Mutational series of a nanobody against the RimM PRC barrel domain

The target is the PRC barrel domain of ribosome maturation factor RimM from Solibacter usitatus.

Target sequence: EGEYFESDLIGCEVVDRQSGQSLGKVSAWDDGGGSGLLVVGDLLIPFARAICVEINPAAKRITVELPEGL

Starting nanobody (VHH), numbered sequentially along the chain: QLQLVESGGGLVQAGGSMRLSCAASGFSNILAMGWHRQAPGKQRELVAKIRWGQTYYDDSVKGRFTISRDNTKNTVYLQMNSLKVEDTAVYYCWAIALDYDETVAYWGQGTQVTVSS

Predicted structure:
Amino acid sequence: EGEYFESDLIGCEVVDRQSGQSLGKVSAWDDGGGSGLLVVGDLLIPFARAICVEINPAAKRITVELPEGL
Amino acid sequence: QLQLVESGGGLVQAGGSMRLSCAASGFSNILAMGWHRQAPGKQRELVAKIRWGQTYYDDSVKGRFTISRDNTKNTVYLQMNSLKVEDTAVYYCWAIALDYDETVAYWGQGTQVTVSS
Repeated sequence: EGEYFESDLIGCEVVDRQSGQSLGKVSAWDDGGGSGLLVVGDLLIPFARAICVEINPAAKRITVELPEGL
Repeated sequence: QLQLVESGGGLVQAGGSMRLSCAASGFSNILAMGWHRQAPGKQRELVAKIRWGQTYYDDSVKGRFTISRDNTKNTVYLQMNSLKVEDTAVYYCWAIALDYDETVAYWGQGTQVTVSS
């Protein structure tokens, strides 16, 4: 069904596309409403297409992005 | 109802301090918050923001202004120290939140900060 397993996402480095900075690694999955949340340190990052613009479990990398100009 | 509620603006002497607050209510998932300002005859410009837990400052305010966020209240603060006349502007709070599967930006009404010499 094109879904990602939690185990595939844990350990992925999460990188902000705009700044190039790493936010840390996914340590857990939080099943809190909607598409779920990636736990990255103290951050809860929605696992949503609008936010996670590139998801590459083979490379252990997830790229995130927010609206331009802010 | 989604709201950004600003407080803290006003008149202050150069060299003084002022703290702005902006509380976000009705939001379920705020991804970033920050402040822009607009001086008369100028474009609106970034002052400070918190994005992915990281703080960013315009060079003109580094070392003088501090942005912080209370994660439990969805409230952002701007502590402004060593204020200069050139800091005079309308300060606008903003937030980015997830609305369904889209990110949306919301803006406050602005609050005037006036620094007198």

All structures here are computed models, so every effect on binding is a prediction and not a measurement.

Trial 1 introduces L98W and A105V into CDR3 of the starting nanobody, and the variant is predicted to bind better. W98 keeps the leucine's contacts with target P46 and I51 and also reaches A48. V105 rests against target L70, which the alanine only grazed, while binder L31 loses contact with target I51. Both larger side chains plausibly cover more nonpolar surface, although their contributions cannot be separated here. The variant becomes the parent, the design on which further mutations are made.

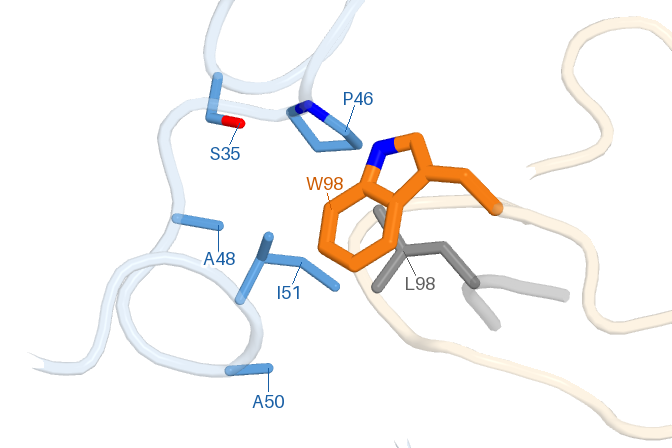
L98W near target P46, A48 and I51, with the old side chain in gray, the new one in orange and target residues in blue. The close-ups each come from a single predicted structure, whose polar contacts are dashed; the text counts only contacts that most of the models share.

Trial 2 combines N29L in CDR1 with R51V in CDR2 and is predicted to bind better than the parent. N29 formed a hydrogen bond to the backbone of target L44, whereas L29 lies against target L37, L44 and P46. V51 gives up the arginine's salt bridge to target D16 and its contact with Q18, but still touches L66. Binder Y56 now hydrogen bonds to target D16, which may offset the lost charge pair while the leucine adds hydrophobic packing. Both mutations are carried forward.

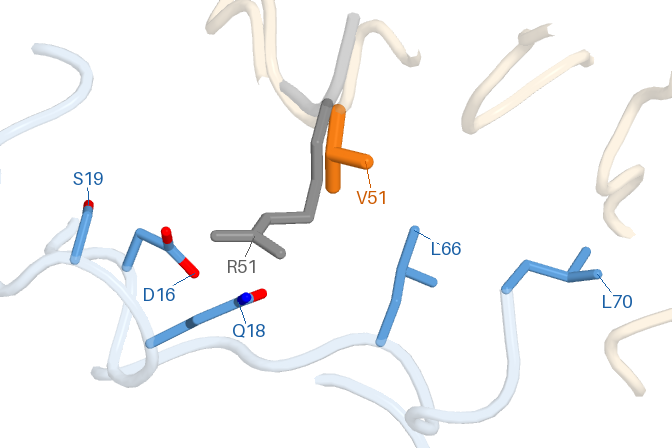
R51V with target D16, Q18, S19, L66 and L70.

In trial 3, the CDR3 mutations W94Y and W98L give a variant that is predicted to bind worse. Y94 still meets target L70, but L98 retains only target P46, losing A48 and I51. Binder L29 also separates from target L37 and L44, although binder T103 gains target I51. Reduced coverage at position 98 is a likely cause, but the smaller ring at 94 may contribute. The parent is retained.

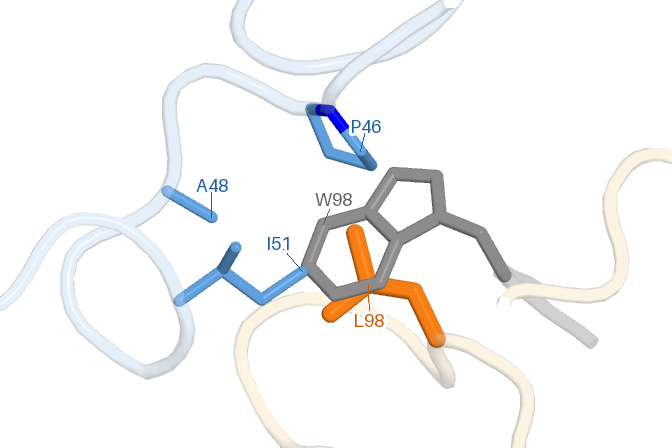
W98L beside target P46, A48 and I51.

With K49R and W52Y in CDR2, the trial 4 variant is predicted to bind much worse. R49 preserves the hydrogen bond to the backbone of target L70 but no longer packs against that residue. W52 spans target D16, L23, I45, I51, V64 and L66; the tyrosine loses D16, I51 and V64 and picks up L43. The hydrogen bonds from binder Y56 to target D16 and from binder D101 to target S35 also disappear. A single ring probably fills this largely hydrophobic site less well than an indole. Neither mutation is kept.

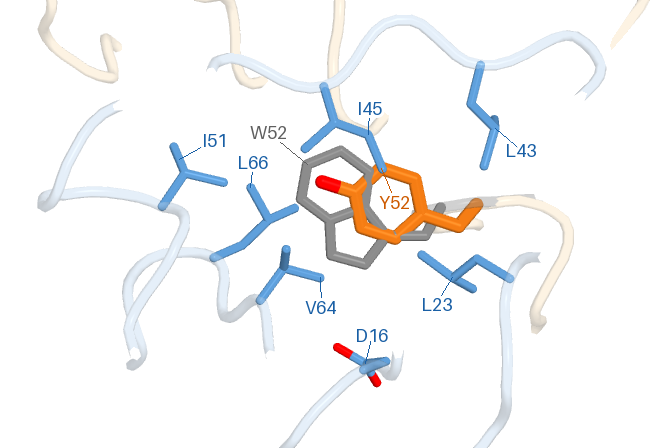
W52Y among target D16, L23, L43, I45, I51, V64 and L66.

Trial 5 makes Y56F in CDR2 and D101K in CDR3, and predicted binding is about the same. Lacking the hydroxyl, F56 cannot hydrogen bond to target D16 and only brushes S19. K101 loses the aspartate's bond to the backbone of target S35 and finds no stable partner. These polar contacts appear to add little, perhaps because water can readily replace them. The parent is unchanged.

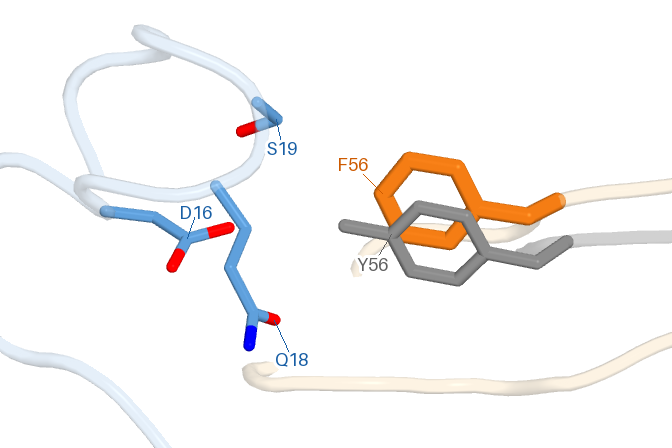
Y56F next to target D16, Q18 and S19.

Trial 6 pairs L31W in CDR1 with W98L in CDR3 and is predicted to bind much worse. Binder L31 touches target P46 and L66, but W31 touches only P46. L98 leaves target P46, A48 and I51 altogether and makes just a glancing contact with S35. Binder W52 also loses target L66, while binder K49 gains target Q18 and L66. Extra bulk at 31 may displace neighboring side chains, compounding the loss of the large ring at 98. The pair is discarded.

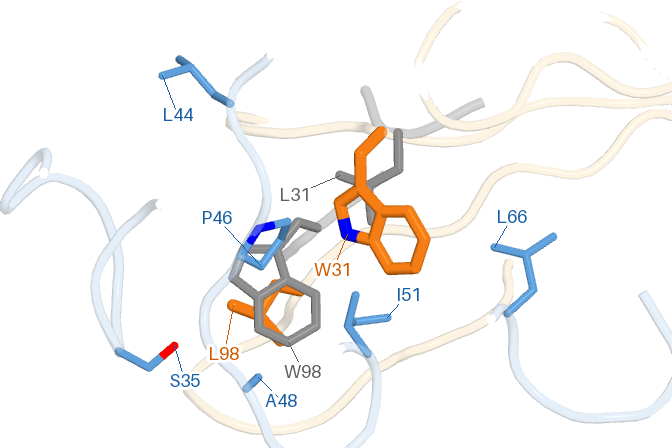
L31W and W98L with target S35, P46, A48, I51 and L66.

W98V alone, in trial 7, is predicted to bind worse. The short, branched valine reaches target P46 but not A48 or I51. Binder L29 loses target L37 and L44, and contacts gained elsewhere, including a hydrogen bond from binder W52 to target D16, evidently do not compensate. This single mutation supports the inference that the patch favors a broad side chain from CDR3, and the parent keeps W98.

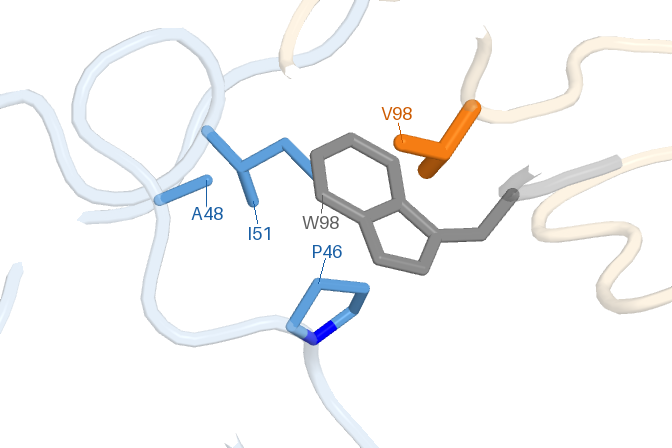
W98V beside target P46, A48 and I51.

Trial 8 tests W94F in CDR3, which is predicted to bind worse. The tryptophan lies against target L70, whereas the phenylalanine has no persistent contact with the target. Binder framework residue W107 loses L70 as well. Aromatic character alone thus seems insufficient, and the larger indole may help organize the group of side chains around this leucine. W94 stays.

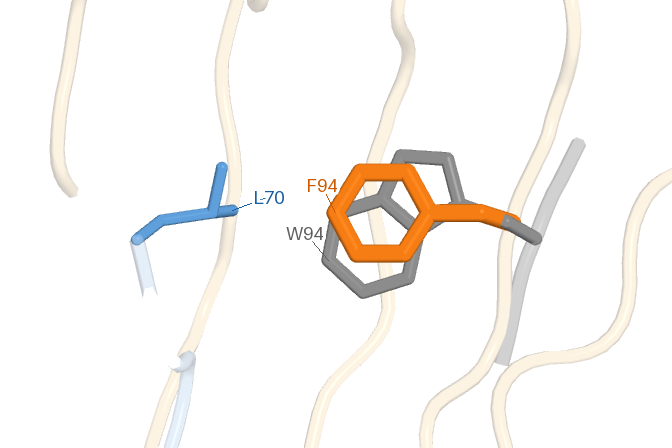
W94F and target L70.

In trial 9, D101G in CDR3 leaves predicted binding essentially unchanged. The hydrogen bond to the backbone of target S35 is lost, and the glycine only skims target G33. Since the whole side chain can be removed without evident cost, position 101 appears peripheral to the interaction. The mutation is not adopted.

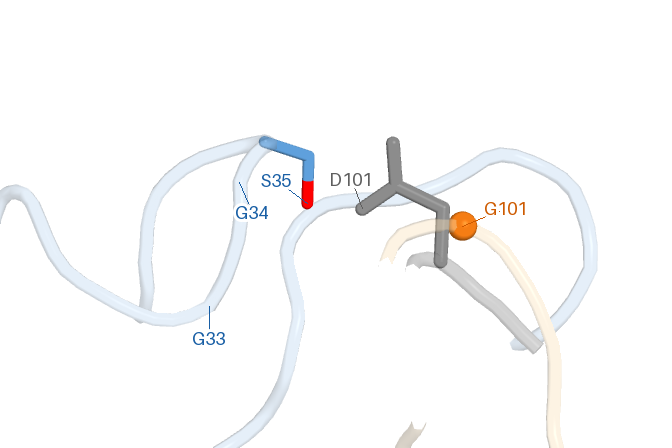
D101G by target G33, G34 and S35.

Trial 10 combines L31W in CDR1 with W98Y in CDR3, and the variant is predicted to bind much worse. W31 keeps target P46 and L66 and adds I51, while Y98 keeps target P46 and A48 but loses I51. Binder D101 loses its bond to target S35, and binder K49 gains one to target Q18. These modest exchanges do not explain so large an effect. L31W is shared with trial 6, which suggests that bulk is poorly tolerated there, but both trials also replace W98. The parent stands.

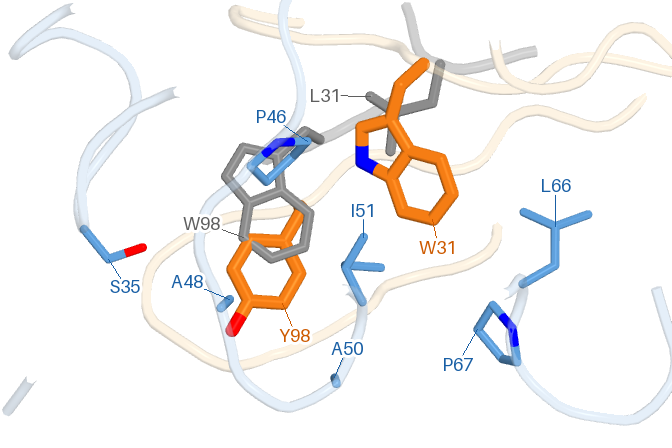
W98Y and L31W around target P46, A48, I51 and L66.

The trial 11 variant, with L29M in CDR1 and W52V in CDR2, is predicted to bind much worse. It cannot be placed reliably on the target, so its contacts are unknown. In the parent, L29 covers target L37, L44 and P46, and W52 occupies the site that includes target L23, I45 and V64. Valine is probably too small for that site, although an effect of the methionine cannot be excluded. Both mutations are dropped.

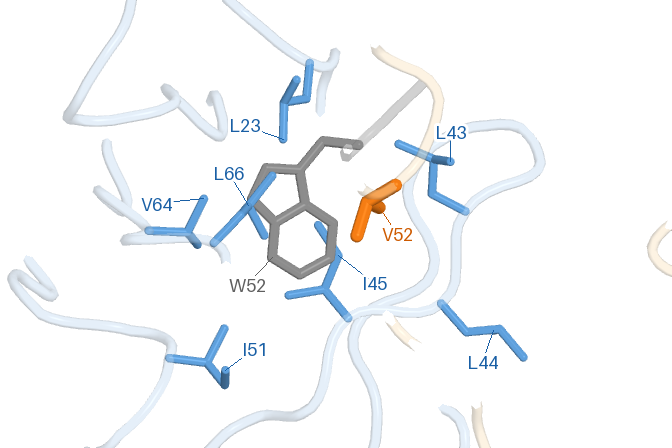
W52V with target L23, I45, I51, V64 and L66.

Trial 12 makes the single CDR2 mutation W52R, which is predicted to bind much worse. Modeling again yields no dependable binding orientation. Arginine is long, but it would put a charged, flexible group where the flat indole meets mostly aliphatic side chains, and nearby target D16 apparently offers too little in return. Replacing W52 is thus enough by itself to undermine the modeled complex, and the parent is kept.

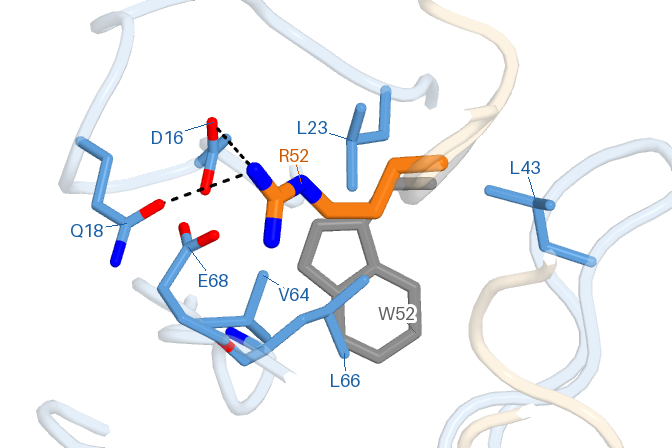
W52R with target D16, L23, L43, V64 and L66.

In trial 13, a variant carrying L31V in CDR1 and Y56T in CDR2 is predicted to bind worse. V31 still touches target P46 and L66, but T56 loses the hydrogen bond to target D16 and makes no lasting contact. Binder L29 and D101 lose target L37 and S35, respectively. Because phenylalanine was tolerated at 56 in trial 5, the cost may come from removing the ring, from looser packing by the shorter valine, or from both. Neither mutation is carried forward.

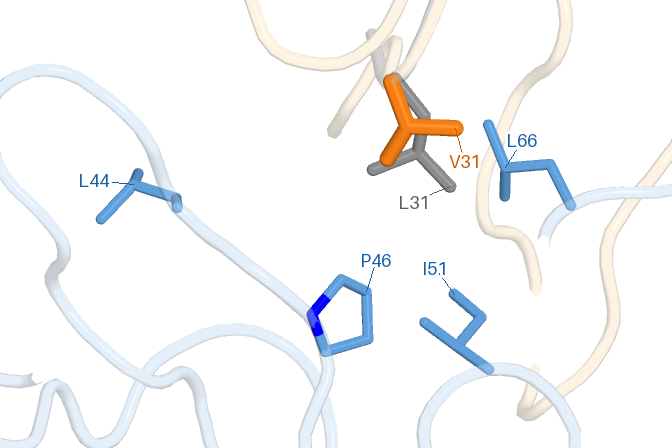
L31V near target L44, P46, I51 and L66.

Trial 14 introduces D101N in CDR3 and is predicted to bind about as well as the parent, which is retained. The neutral amide does not maintain the aspartate's hydrogen bond to the backbone of target S35 or form another stable contact. As with lysine and glycine, neither that bond nor the negative charge seems necessary.

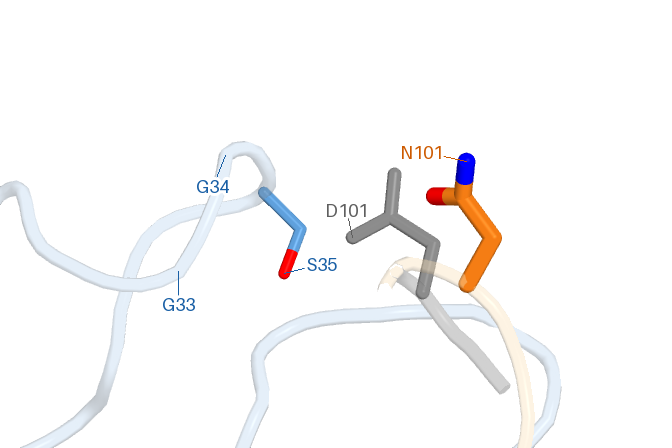
D101N by target G33, G34 and S35.

W52N in CDR2 and W94I in CDR3 make up trial 15, whose variant is predicted to bind much worse. Of the broad surface covered by W52, the small, polar asparagine retains only target L23. I94 still touches target L70, but binder V105 and W107 no longer do, and binder K49 loses its hydrogen bond to the L70 backbone. Disturbing two hydrophobic sites at once probably accounts for the size of the effect. The parent is unchanged.

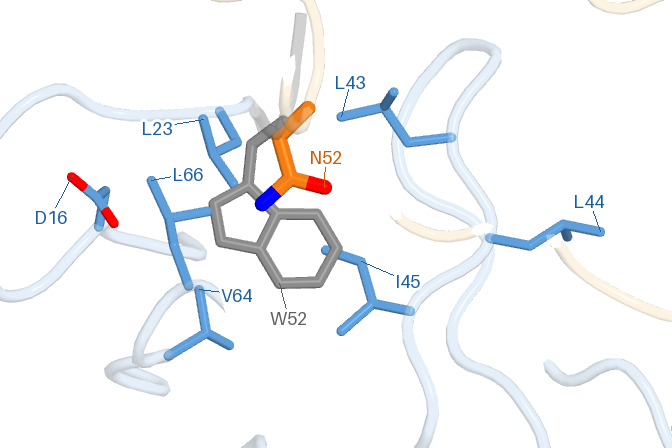
W52N among target D16, L23, I45, V64 and L66.

Trial 16 places L31D in CDR1 and Y56G in CDR2, and the result is predicted to bind much worse. The modeled arrangement is too uncertain for contacts to be assigned. Aspartate would bring a charge against nonpolar target P46 and L66, where shedding water is costly. Glycine removes the side chain that bonded to target D16 and may loosen CDR2. Either could contribute, and neither is kept.

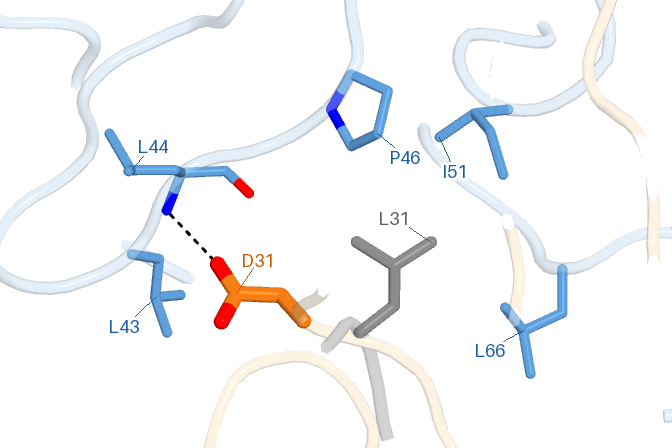
L31D with target L43, L44, P46, I51 and L66.

In trial 17, W52Y in CDR2 is joined by D101E in CDR3, and the variant is predicted to bind worse. Y52 holds target L23, I45, V64 and L66 but loses D16 and I51. E101 keeps the bond to the backbone of target S35, adds one to its side chain and touches G34. Given the tolerance of position 101, the smaller ring at 52 is the likelier cause. The decline is milder than in trial 4, hinting that K49R carried a cost of its own there. The parent is retained.

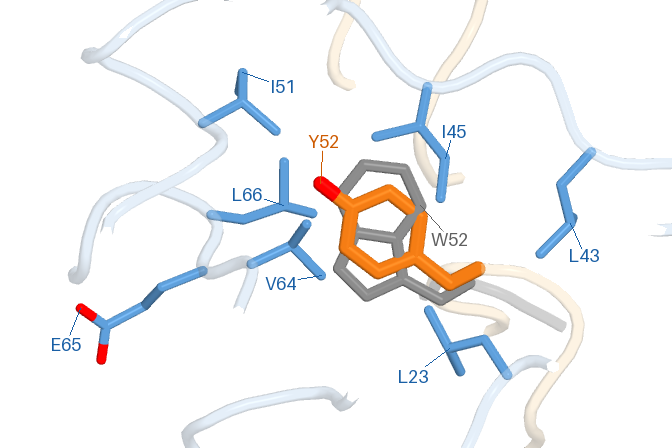
W52Y amid target L23, I45, I51, V64 and L66.

Trial 18 tests Q54I in CDR2, which is predicted to bind better. The glutamine hydrogen bonded to target S19 and touched Q21; the isoleucine gives up that bond and lies against target D16, Q21 and L23. Nearby binder W52 gains a hydrogen bond to target D16 and a contact with E65, and binder T103 reaches target I51. Since I54 and W52 both meet target L23, the isoleucine probably extends the hydrophobic cluster around the indole. This variant becomes the parent.

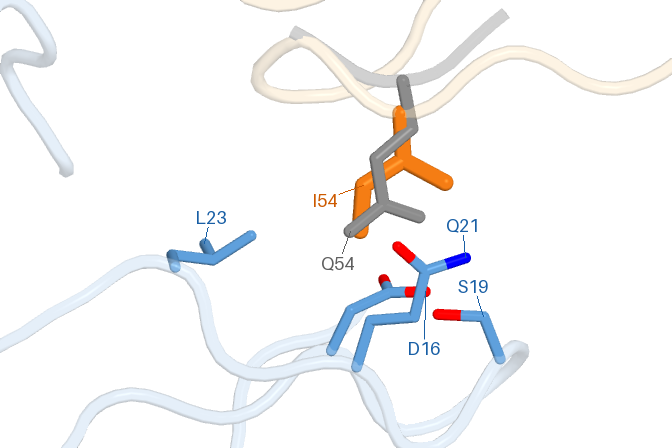
Q54I next to target D16, S19, Q21 and L23.

With G53D in CDR2, the trial 19 variant is predicted to bind about the same as this parent. The glycine has no consistent target contact, whereas the aspartate touches target L43. Binder I54 gains target S19, but binder W52 and T103 lose target E65 and I51, respectively. A carboxylate offers little to a leucine, and the small gains and losses may cancel. G53 is kept.

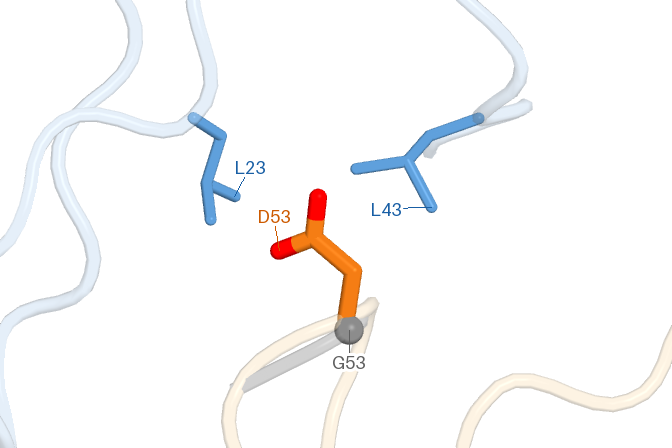
G53D near target L23 and L43.

The best design overall is the trial 18 variant, which carries N29L, R51V, Q54I, L98W and A105V. It is predicted to bind much better than the starting nanobody, and its interface is modeled with confidence.

Final sequence: QLQLVESGGGLVQAGGSMRLSCAASGFSLILAMGWHRQAPGKQRELVAKIVWGITYYDDSVKGRFTISRDNTKNTVYLQMNSLKVEDTAVYYCWAIAWDYDETVVYWGQGTQVTVSS

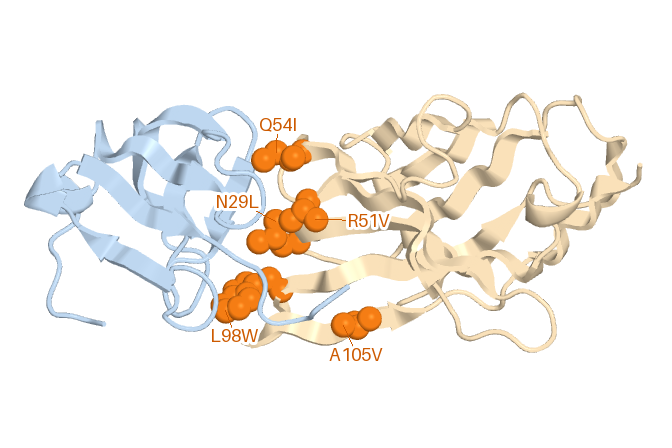
The final complex, with the target in pale blue, the binder in pale orange and side chains that differ from the start as orange spheres.

The predictions favor a binder that covers this target's nonpolar surface with closely fitting hydrophobic side chains. Tryptophan is preferred at binder position 52, against target L23, I45, I51, V64 and L66; at 98, over target P46, A48 and I51; and at 94, where it joins binder K49, I96, V105 and W107 around target L70. Aliphatic residues suit the surrounding binder positions: isoleucine at 54 and, on the evidence of paired mutations only, leucine at 29 and 31 and valine at 51 and 105. An aromatic ring at 56 appears more useful than its hydrogen bond, while 101 accepts varied side chains and 53 tolerates aspartate. The predictions disfavor shrinking any of the three tryptophans at 52, 94 and 98, placing a polar or charged side chain at 52 and, less certainly, adding charge or bulk at 31.